Side-chain changes in a minibinder against a nuclear transport factor 2 family protein

A surface that mixes oily side chains with charged ones and exposed backbone poses a chemical problem: a binder has to cover the hydrophobic parts without leaving polar groups stranded away from water. The target here, a nuclear transport factor 2 family protein from Candidatus Binatus sp., presents such a surface. All structures below are computer models, and all effects on binding are predicted from them rather than measured.

Target sequence: MNETENRNAAEQKEIAALEQQEAEAMLGSDASRLQTLWADDMVVNSTANLIAGKQLLLEMVKNGRLKLRIYERRPVRIEVFTDLVVTTGHEVSQLIGDTAMFKLFTSYMNVWAKRGGNWQLLARHVGLIQREKPEPTQ

Starting sequence of the 90-residue binder: GFRALFRRLLDNSREFAESGLDPEDFIKRFVAENADDAREALEEVRESGLSPLEFVNKSEDPDVRTAVFNASQAFEDADEFLDILFEAAE

Computed backbone of the complex, before any changes:
Amino acid sequence: MNETENRNAAEQKEIAALEQQEAEAMLGSDASRLQTLWADDMVVNSTANLIAGKQLLLEMVKNGRLKLRIYERRPVRIEVFTDLVVTTGHEVSQLIGDTAMFKLFTSYMNVWAKRGGNWQLLARHVGLIQREKPEPTQ
Amino acid sequence: GFRALFRRLLDNSREFAESGLDPEDFIKRFVAENADDAREALEEVRESGLSPLEFVNKSEDPDVRTAVFNASQAFEDADEFLDILFEAAE
């Protein structure tokens, strides 16, 4: 492999690991880890077309407003560009609450950017594919 | 007002999920039960010159954001939910 292909493969592996770590941090409500993974100027467009930045999302995690029963991420493509890595794939998620919440099947795009030598999540878009009503609690 | 309305909607999230009512009928009832706050919220949105969704997206109140996100799960998206809510407030 040439030097560009080697660098791209290494970055793909690094971003794949970060994708997993970010998903695990979300599932575990790990605000400290998310603080380091998220760029200060991060922008997220959620499934409902609500837009949020890092500080609002961290507050929601800390306040228990984003607790997840299910959060499974399957990256499909990891595309390396000069200054960015773009991931696309699918997710399944379900919030924990006092009531049963819909299970959401979504597509996503994450944009990772290198900031001060570290890859950080800069932007994320989530598109709803399907939602599944919760089953009645027995 | 706007914040008070959505914070109360958030407090009613369990009832919304468990009511068995059509989601639109639940929201219409909720607005009727909170008519003063709903009218004030509509006026706040109109004075801003923004759409309801743009107004929500500018809020930094996590309770407002959570309330809209949770309620929107019963509709196509936040636009549809907010249209129903503020149409009922008129």

Binder helix 5 forms most of the starting interface, with support from helices 1, 4 and 6. Each trial makes one change to the baseline, meaning the best design so far. Both chains have an R65 at the outset, so it matters which chain is meant.

Trial 1 makes the change T66A in binder helix 5, and the calculation favors it. Threonine rests against target R65, a loop residue, and alanine keeps that contact with only a methyl group. Since no new partner appears, the benefit may come from an easier fit beside the arginine, or from alanine's greater preference for helices. T66A enters the baseline.

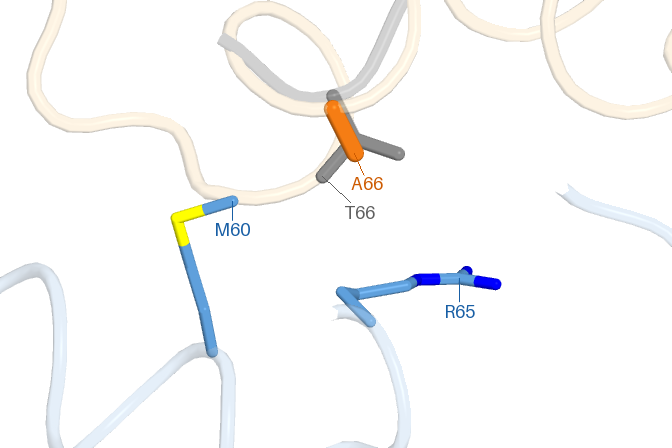
Binder change T66A near target M60 and R65, with the old side chain in gray, the new one in orange and target residues in blue. In every panel, a dashed line is a polar contact in that particular model; a bond that most other predictions lack is treated as absent in the text.

Trial 2 changes the same position again with A66V, which is predicted to impair binding. Valine still meets target R65, but the surrounding contacts shift. Binder L10, A74 and A78 lose their contacts with target R65, F102 and L50, respectively, while binder N57 and Q73 pick up target I51 and M101. Valine and threonine both branch close to the backbone, and both fare worse than alanine, which suggests that this shape suits the spot poorly. A66 stays.

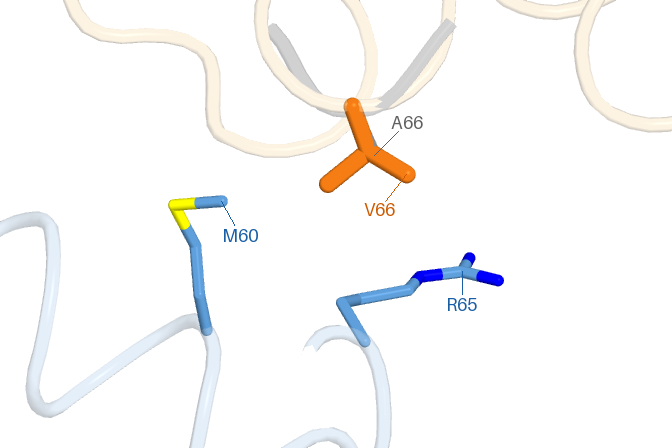
Binder change A66V, shown with target M60 and R65.

In trial 3, R14E in binder helix 1 is disfavored by the calculation. The arginine lies against target D98, an acidic loop residue, whereas glutamate finds no lasting partner on the target. Binder Q73 also loses touch with target L104. The likely cause is the charge reversal, which turns an attraction to D98 into a repulsion. The baseline keeps R14.

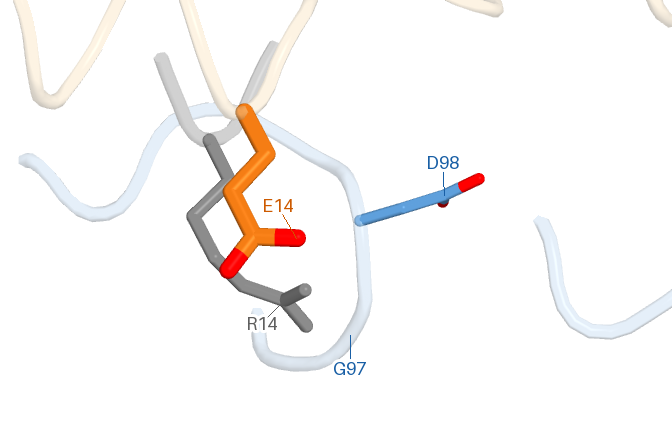
Binder change R14E beside target G97 and D98.

Trial 4 tests E60T, in the binder loop before helix 5, and predicted binding stays about the same. Glutamate only grazes target L56 and E59, and threonine grazes L56 alone. Removing a negative charge near E59 might seem useful, but so loose a contact probably counts for little. New contacts from binder Q73 to target M101 and binder D77 to target A48 bring no clear gain, and E60 remains.

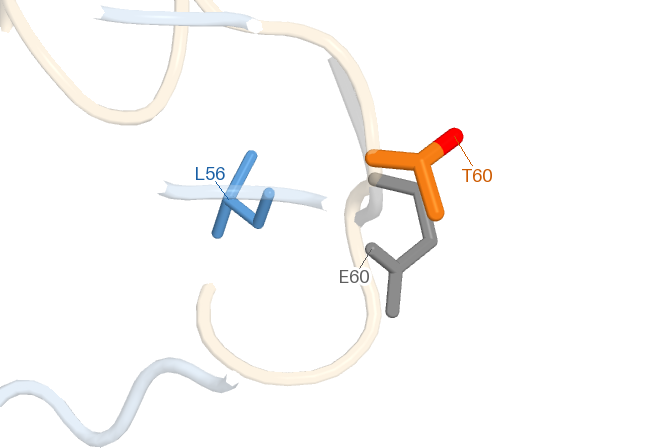
Binder change E60T next to target L56.

The change in trial 5, R65F in binder helix 5, is predicted to improve binding. The binder's arginine hydrogen-bonds to the backbone of target I51 and leans on L56. Phenylalanine gives up that bond but settles against target L50, I51 and A52 on a strand, and L56 and M60 on a helix. These side chains form a hydrophobic patch, and covering it with an aromatic ring plausibly repays the lost bond. The gain comes even though binder Q73 and A74 lose contacts with target L104 and F102, and binder A78 loses its backbone hydrogen bond to target A48. F65 is carried forward.

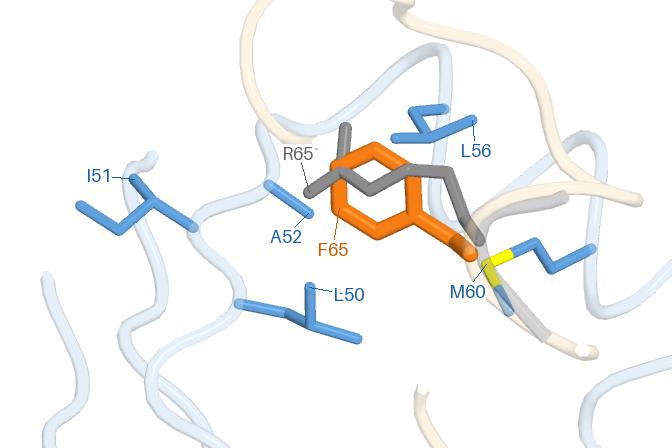
Binder change R65F among target L50, I51, A52, L56 and M60.

For trial 6 the change is Q73L, farther along helix 5, and the calculation is essentially indifferent. Glutamine touches target F102 and hydrogen-bonds to its backbone. Leucine cannot make that bond, but it contacts both F102 and L104, and the bond from the binder's backbone to target R131 survives. Binder A78 also regains its backbone bond to target A48. These gains and losses appear to cancel, so the baseline retains Q73.

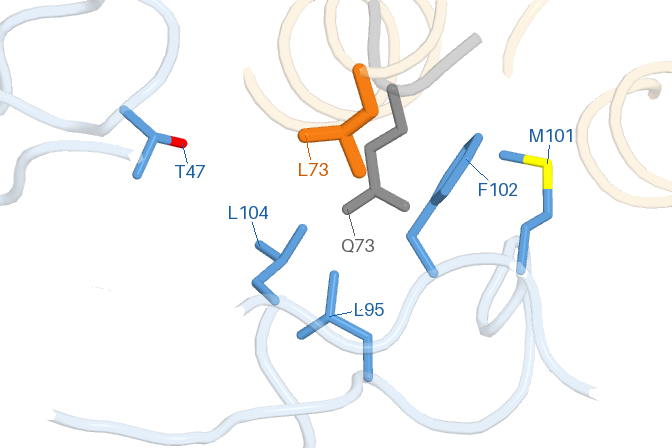
Binder change Q73L with target T47, L95, M101, F102 and L104.

Trial 7, N70S in helix 5, has no clear effect on predicted binding. Asparagine sits against target M101, while the shorter serine merely brushes D98 and T99 in the same target loop. The M101 contact seems to contribute little in this design. The change is not kept.

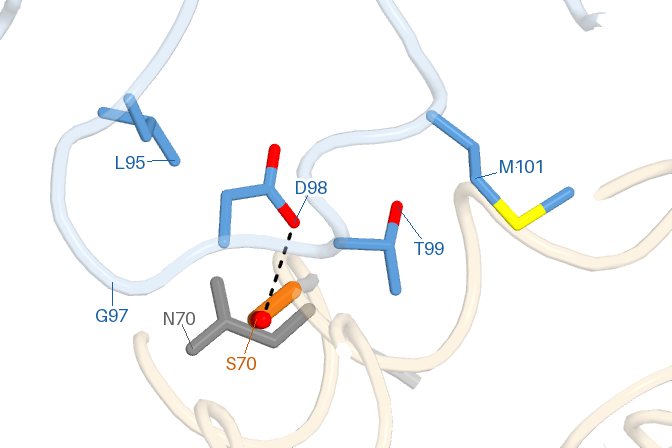
Binder change N70S near target L95, G97, D98, T99 and M101.

Trial 8 introduces F75E in the binder loop after helix 5, and it is neither favored nor disfavored. Both residues hydrogen-bond to target R131 through their own backbone, so the bond survives a drastic swap of side chain. Glutamate forms no salt bridge with that arginine in the model, a reminder that nearby opposite charges need not pair. Elsewhere, binder R14 loses its close contact with target D98. F75 is left in place.

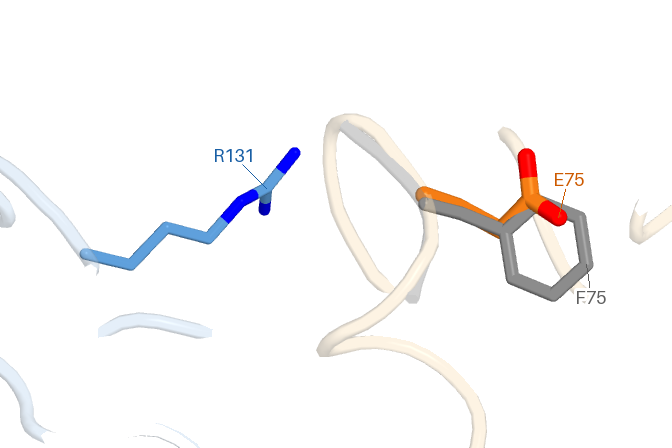
Binder change F75E beside target R131.

With A74I in helix 5, trial 9 leaves predicted binding roughly where it was. Alanine has only a glancing contact with target F102, and isoleucine does little more, skimming T99 and F102. The surroundings rearrange: binder S13 gains a hydrogen bond to target D98, the backbone of binder E76 gains one to target R131, binder Q73 shifts from target F102 to L104, and binder A78 leaves target A48. The extra hydrophobic bulk finds no firm seat, and the baseline is unchanged.

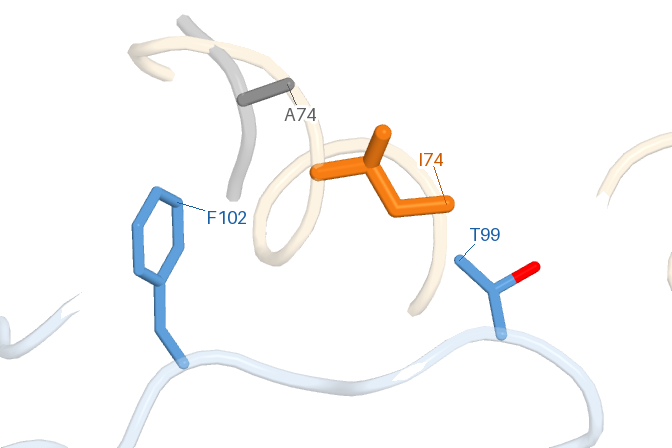
Binder change A74I with target T99 and F102.

Trial 10 tries A74Y at the same position, and the calculation favors it. Tyrosine turns alanine's faint contact with target F102 into solid packing, with no other contacts gained or lost. Isoleucine offers no such benefit, so the longer reach and flat face of the ring probably matter more than hydrophobicity alone. Y74 joins the baseline.

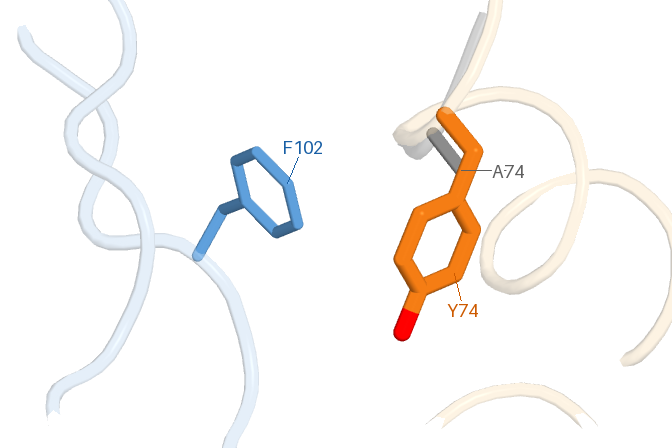
Binder change A74Y next to target F102.

Trial 11 returns to helix 1 with R14K, for which the prediction is about level. In the current baseline, arginine lies against target D98 and hydrogen-bonds to its backbone. Lysine makes only light contact with D98 and T99, yet it keeps the positive charge. Taken with R14E, this suggests that the charge facing D98 matters more than the exact contacts. R14 is retained.

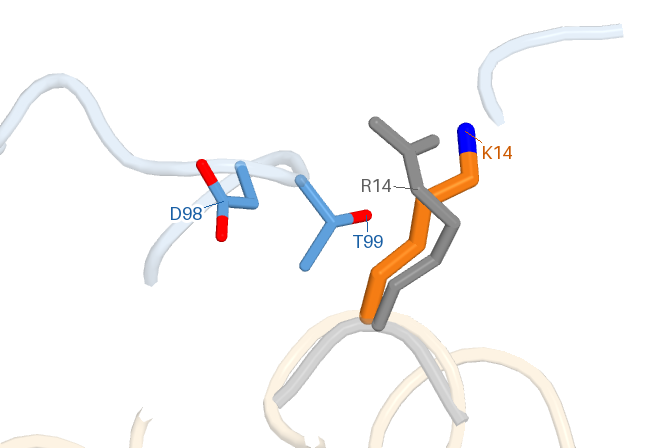
Binder change R14K near target D98 and T99.

In trial 12, N57D in binder helix 4 is predicted to impair binding. Asparagine hydrogen-bonds to the backbone of target N49 and I51 and nestles against L50 and I51. Aspartate has nearly the same shape but keeps only the side-by-side contact with I51. It lacks the amide NH2 that can donate a hydrogen bond, and it brings a charge up to the strand, either of which could explain the loss. Binder Q73, E76 and A78 gain contacts elsewhere without making up the difference. The baseline keeps N57.

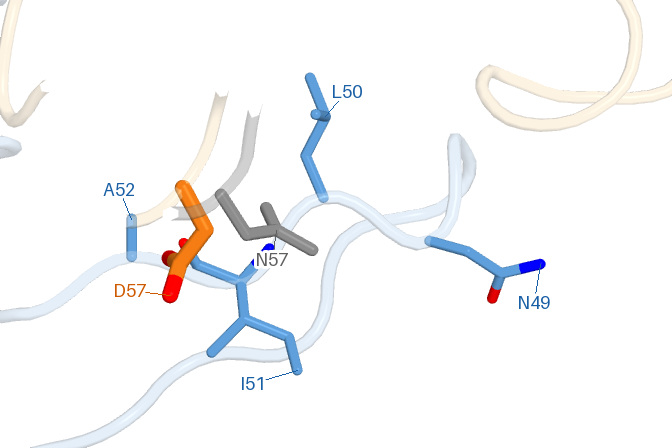
Binder change N57D along target N49, L50, I51 and A52.

Trial 13 shortens a helix 5 side chain with Q73N, a change favored by the calculation. Glutamine bonds to the backbone of target F102 and engages target R131 through the binder's backbone. Asparagine still touches F102, but it now lies against R131 and hydrogen-bonds to it with its side chain. Binder E76 adds a backbone bond to R131, and binder N70 meets target T99. Against this, binder R14 loses its bond to the target D98 backbone, and binder A17 and F69 lose touch with target T99 and A48. The short amide seems better placed to engage R131 than either glutamine or the nonpolar leucine. N73 becomes part of the baseline.

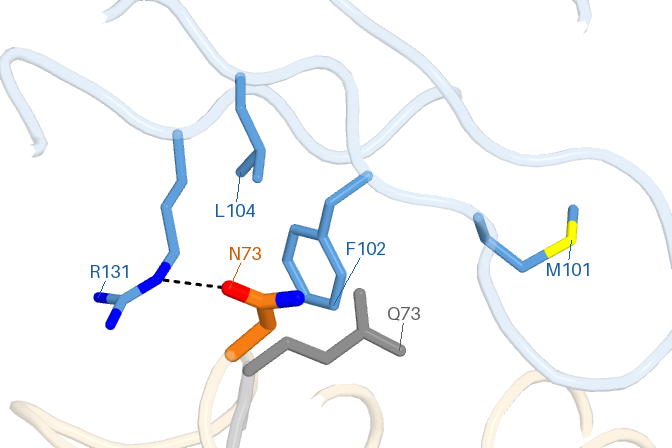
Binder change Q73N with target M101, F102, L104 and R131.

Trial 14 makes S13A in helix 1, and the calculation shows no real preference. Serine and alanine both rest on target T99, so the serine hydroxyl appears dispensable. The baseline continues with S13.

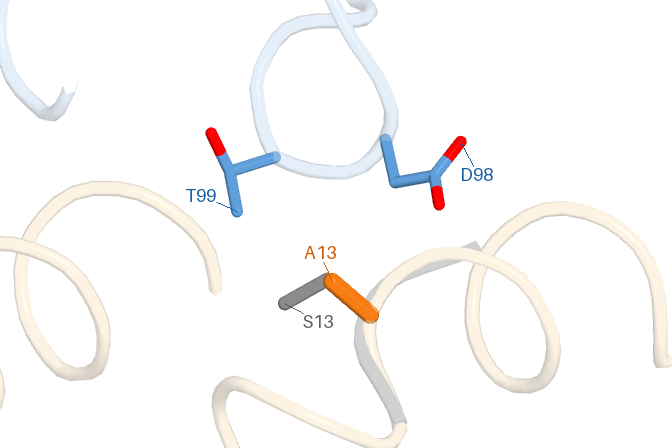
Binder change S13A beside target D98 and T99.

R7Y, earlier in helix 1, is trial 15, and predicted binding hardly moves. Neither arginine nor tyrosine holds a consistent contact with the target. Elsewhere, binder P62 gains target M60 while binder V68 loses target L50. A ring with no surface to cover seems to add nothing, and R7 stays.

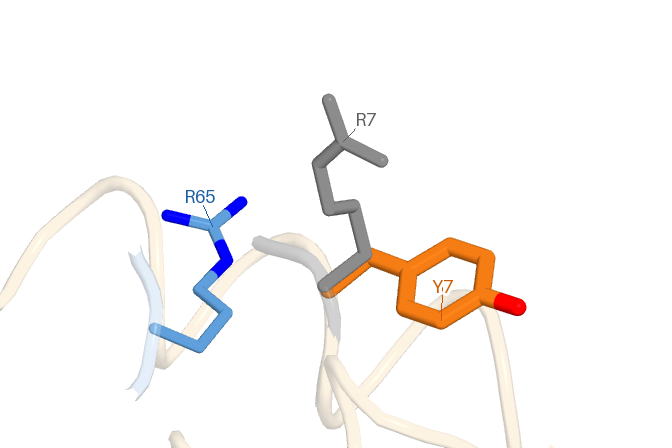
Binder change R7Y, shown with target R65.

Trial 16 places S72H in helix 5, and the calculation strongly disfavors it. Serine sits at the fringe of target A48 and R131. Histidine presses against A48 and bonds to R131 through its backbone, and binder A17 and F69 regain target T99 and A48. However, binder N73 loses its hydrogen bond to target R131, while binder F69 and N70 lose target L104 and T99. The larger side chain may crowd this spot and push the helix out of its best fit. S72 remains.

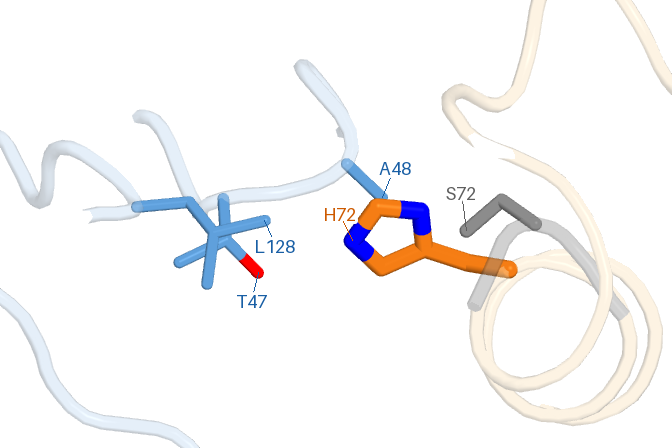
Binder change S72H near target T47, A48 and L128.

In trial 17, A17L in helix 1 is predicted to make little difference. Alanine contacts target M101, whereas leucine meets P134 and P136 near the target's C terminus. Binder E18 also reaches target P136 and hydrogen-bonds to T137, and binder N70 gains target A100, but binder R14 loses its contact with target D98. The target's tail may be too mobile for contacts there to be worth much. The change is set aside.

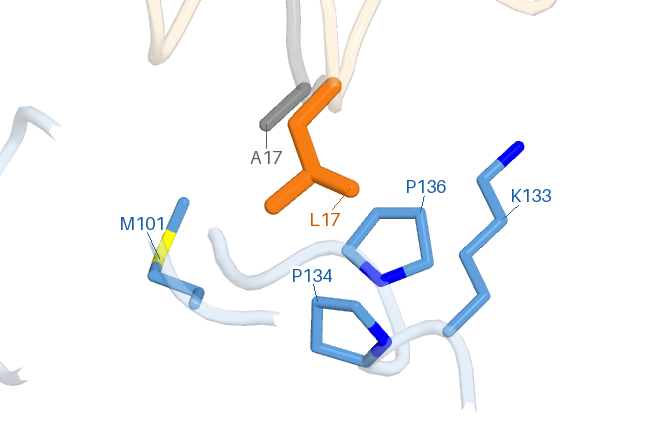
Binder change A17L with target M101, K133, P134 and P136.

Trial 18 tests S13E in helix 1, with a neutral result in the calculation. Serine rests on target T99, and glutamate only skims it. Binder R14 trades its packing against target D98 for a bond to that residue's backbone, binder A17 gains target T99, and binder N70 moves from target T99 to M101. Since serine, alanine and glutamate all fare alike, position 13 appears tolerant. S13 is kept.

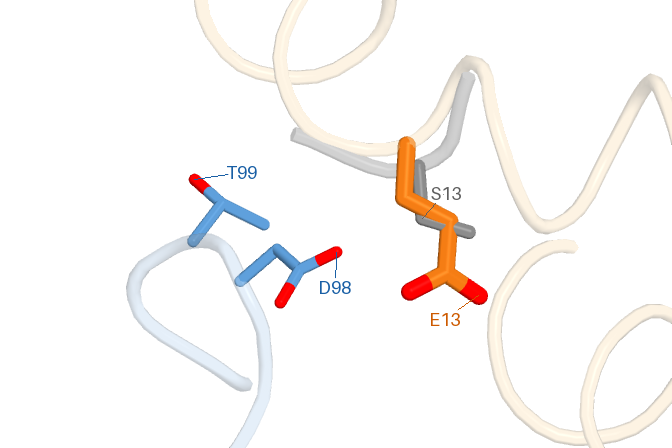
Binder change S13E next to target D98 and T99.

The best design overall carries R65F, T66A, Q73N and A74Y, all in helix 5. It is predicted to bind far better than the starting design, and its interface is modelled with confidence.

Final binder sequence: GFRALFRRLLDNSREFAESGLDPEDFIKRFVAENADDAREALEEVRESGLSPLEFVNKSEDPDVFAAVFNASNYFEDADEFLDILFEAAE

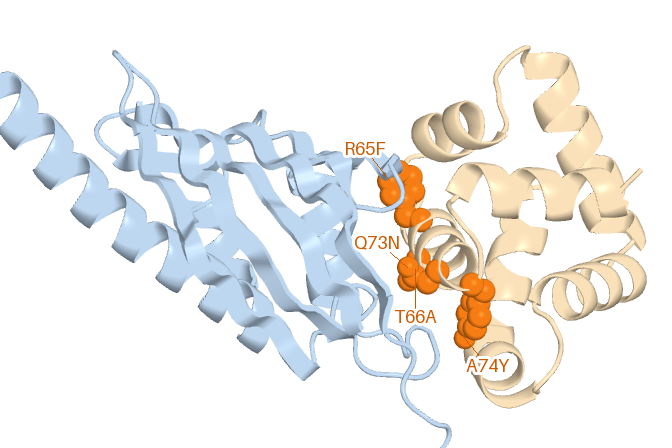
The whole final complex, with the target in pale blue, the binder in pale orange and the side chains that differ from the start as orange spheres.

Against this target, the predictions favor a helix that covers the hydrophobic surface and has well-placed polar partners around it. They favor phenylalanine at binder position 65, over target L50, I51, A52, L56 and M60, and tyrosine at 74, against target F102. Binder P62, V68 and F69 extend that cover and binder D63 forms a salt bridge with target R65, though these positions are untested. For the polar contacts, the predictions favor asparagine at 57 to bond with the backbone of target N49 and I51, asparagine at 73 to engage target R131, and a positive charge at 14 facing target D98. The backbone of binder residues 75 and 76 also holds R131.

Small side chains are preferred at binder positions 66 and 72, where alanine and serine serve. The calculation argues against branched residues at 66, acidic residues at 14 or 57 and, most strongly, the bulk of histidine at 72. The changes tried at binder positions 7, 13, 17, 60, 70 and 75 leave predicted binding much the same.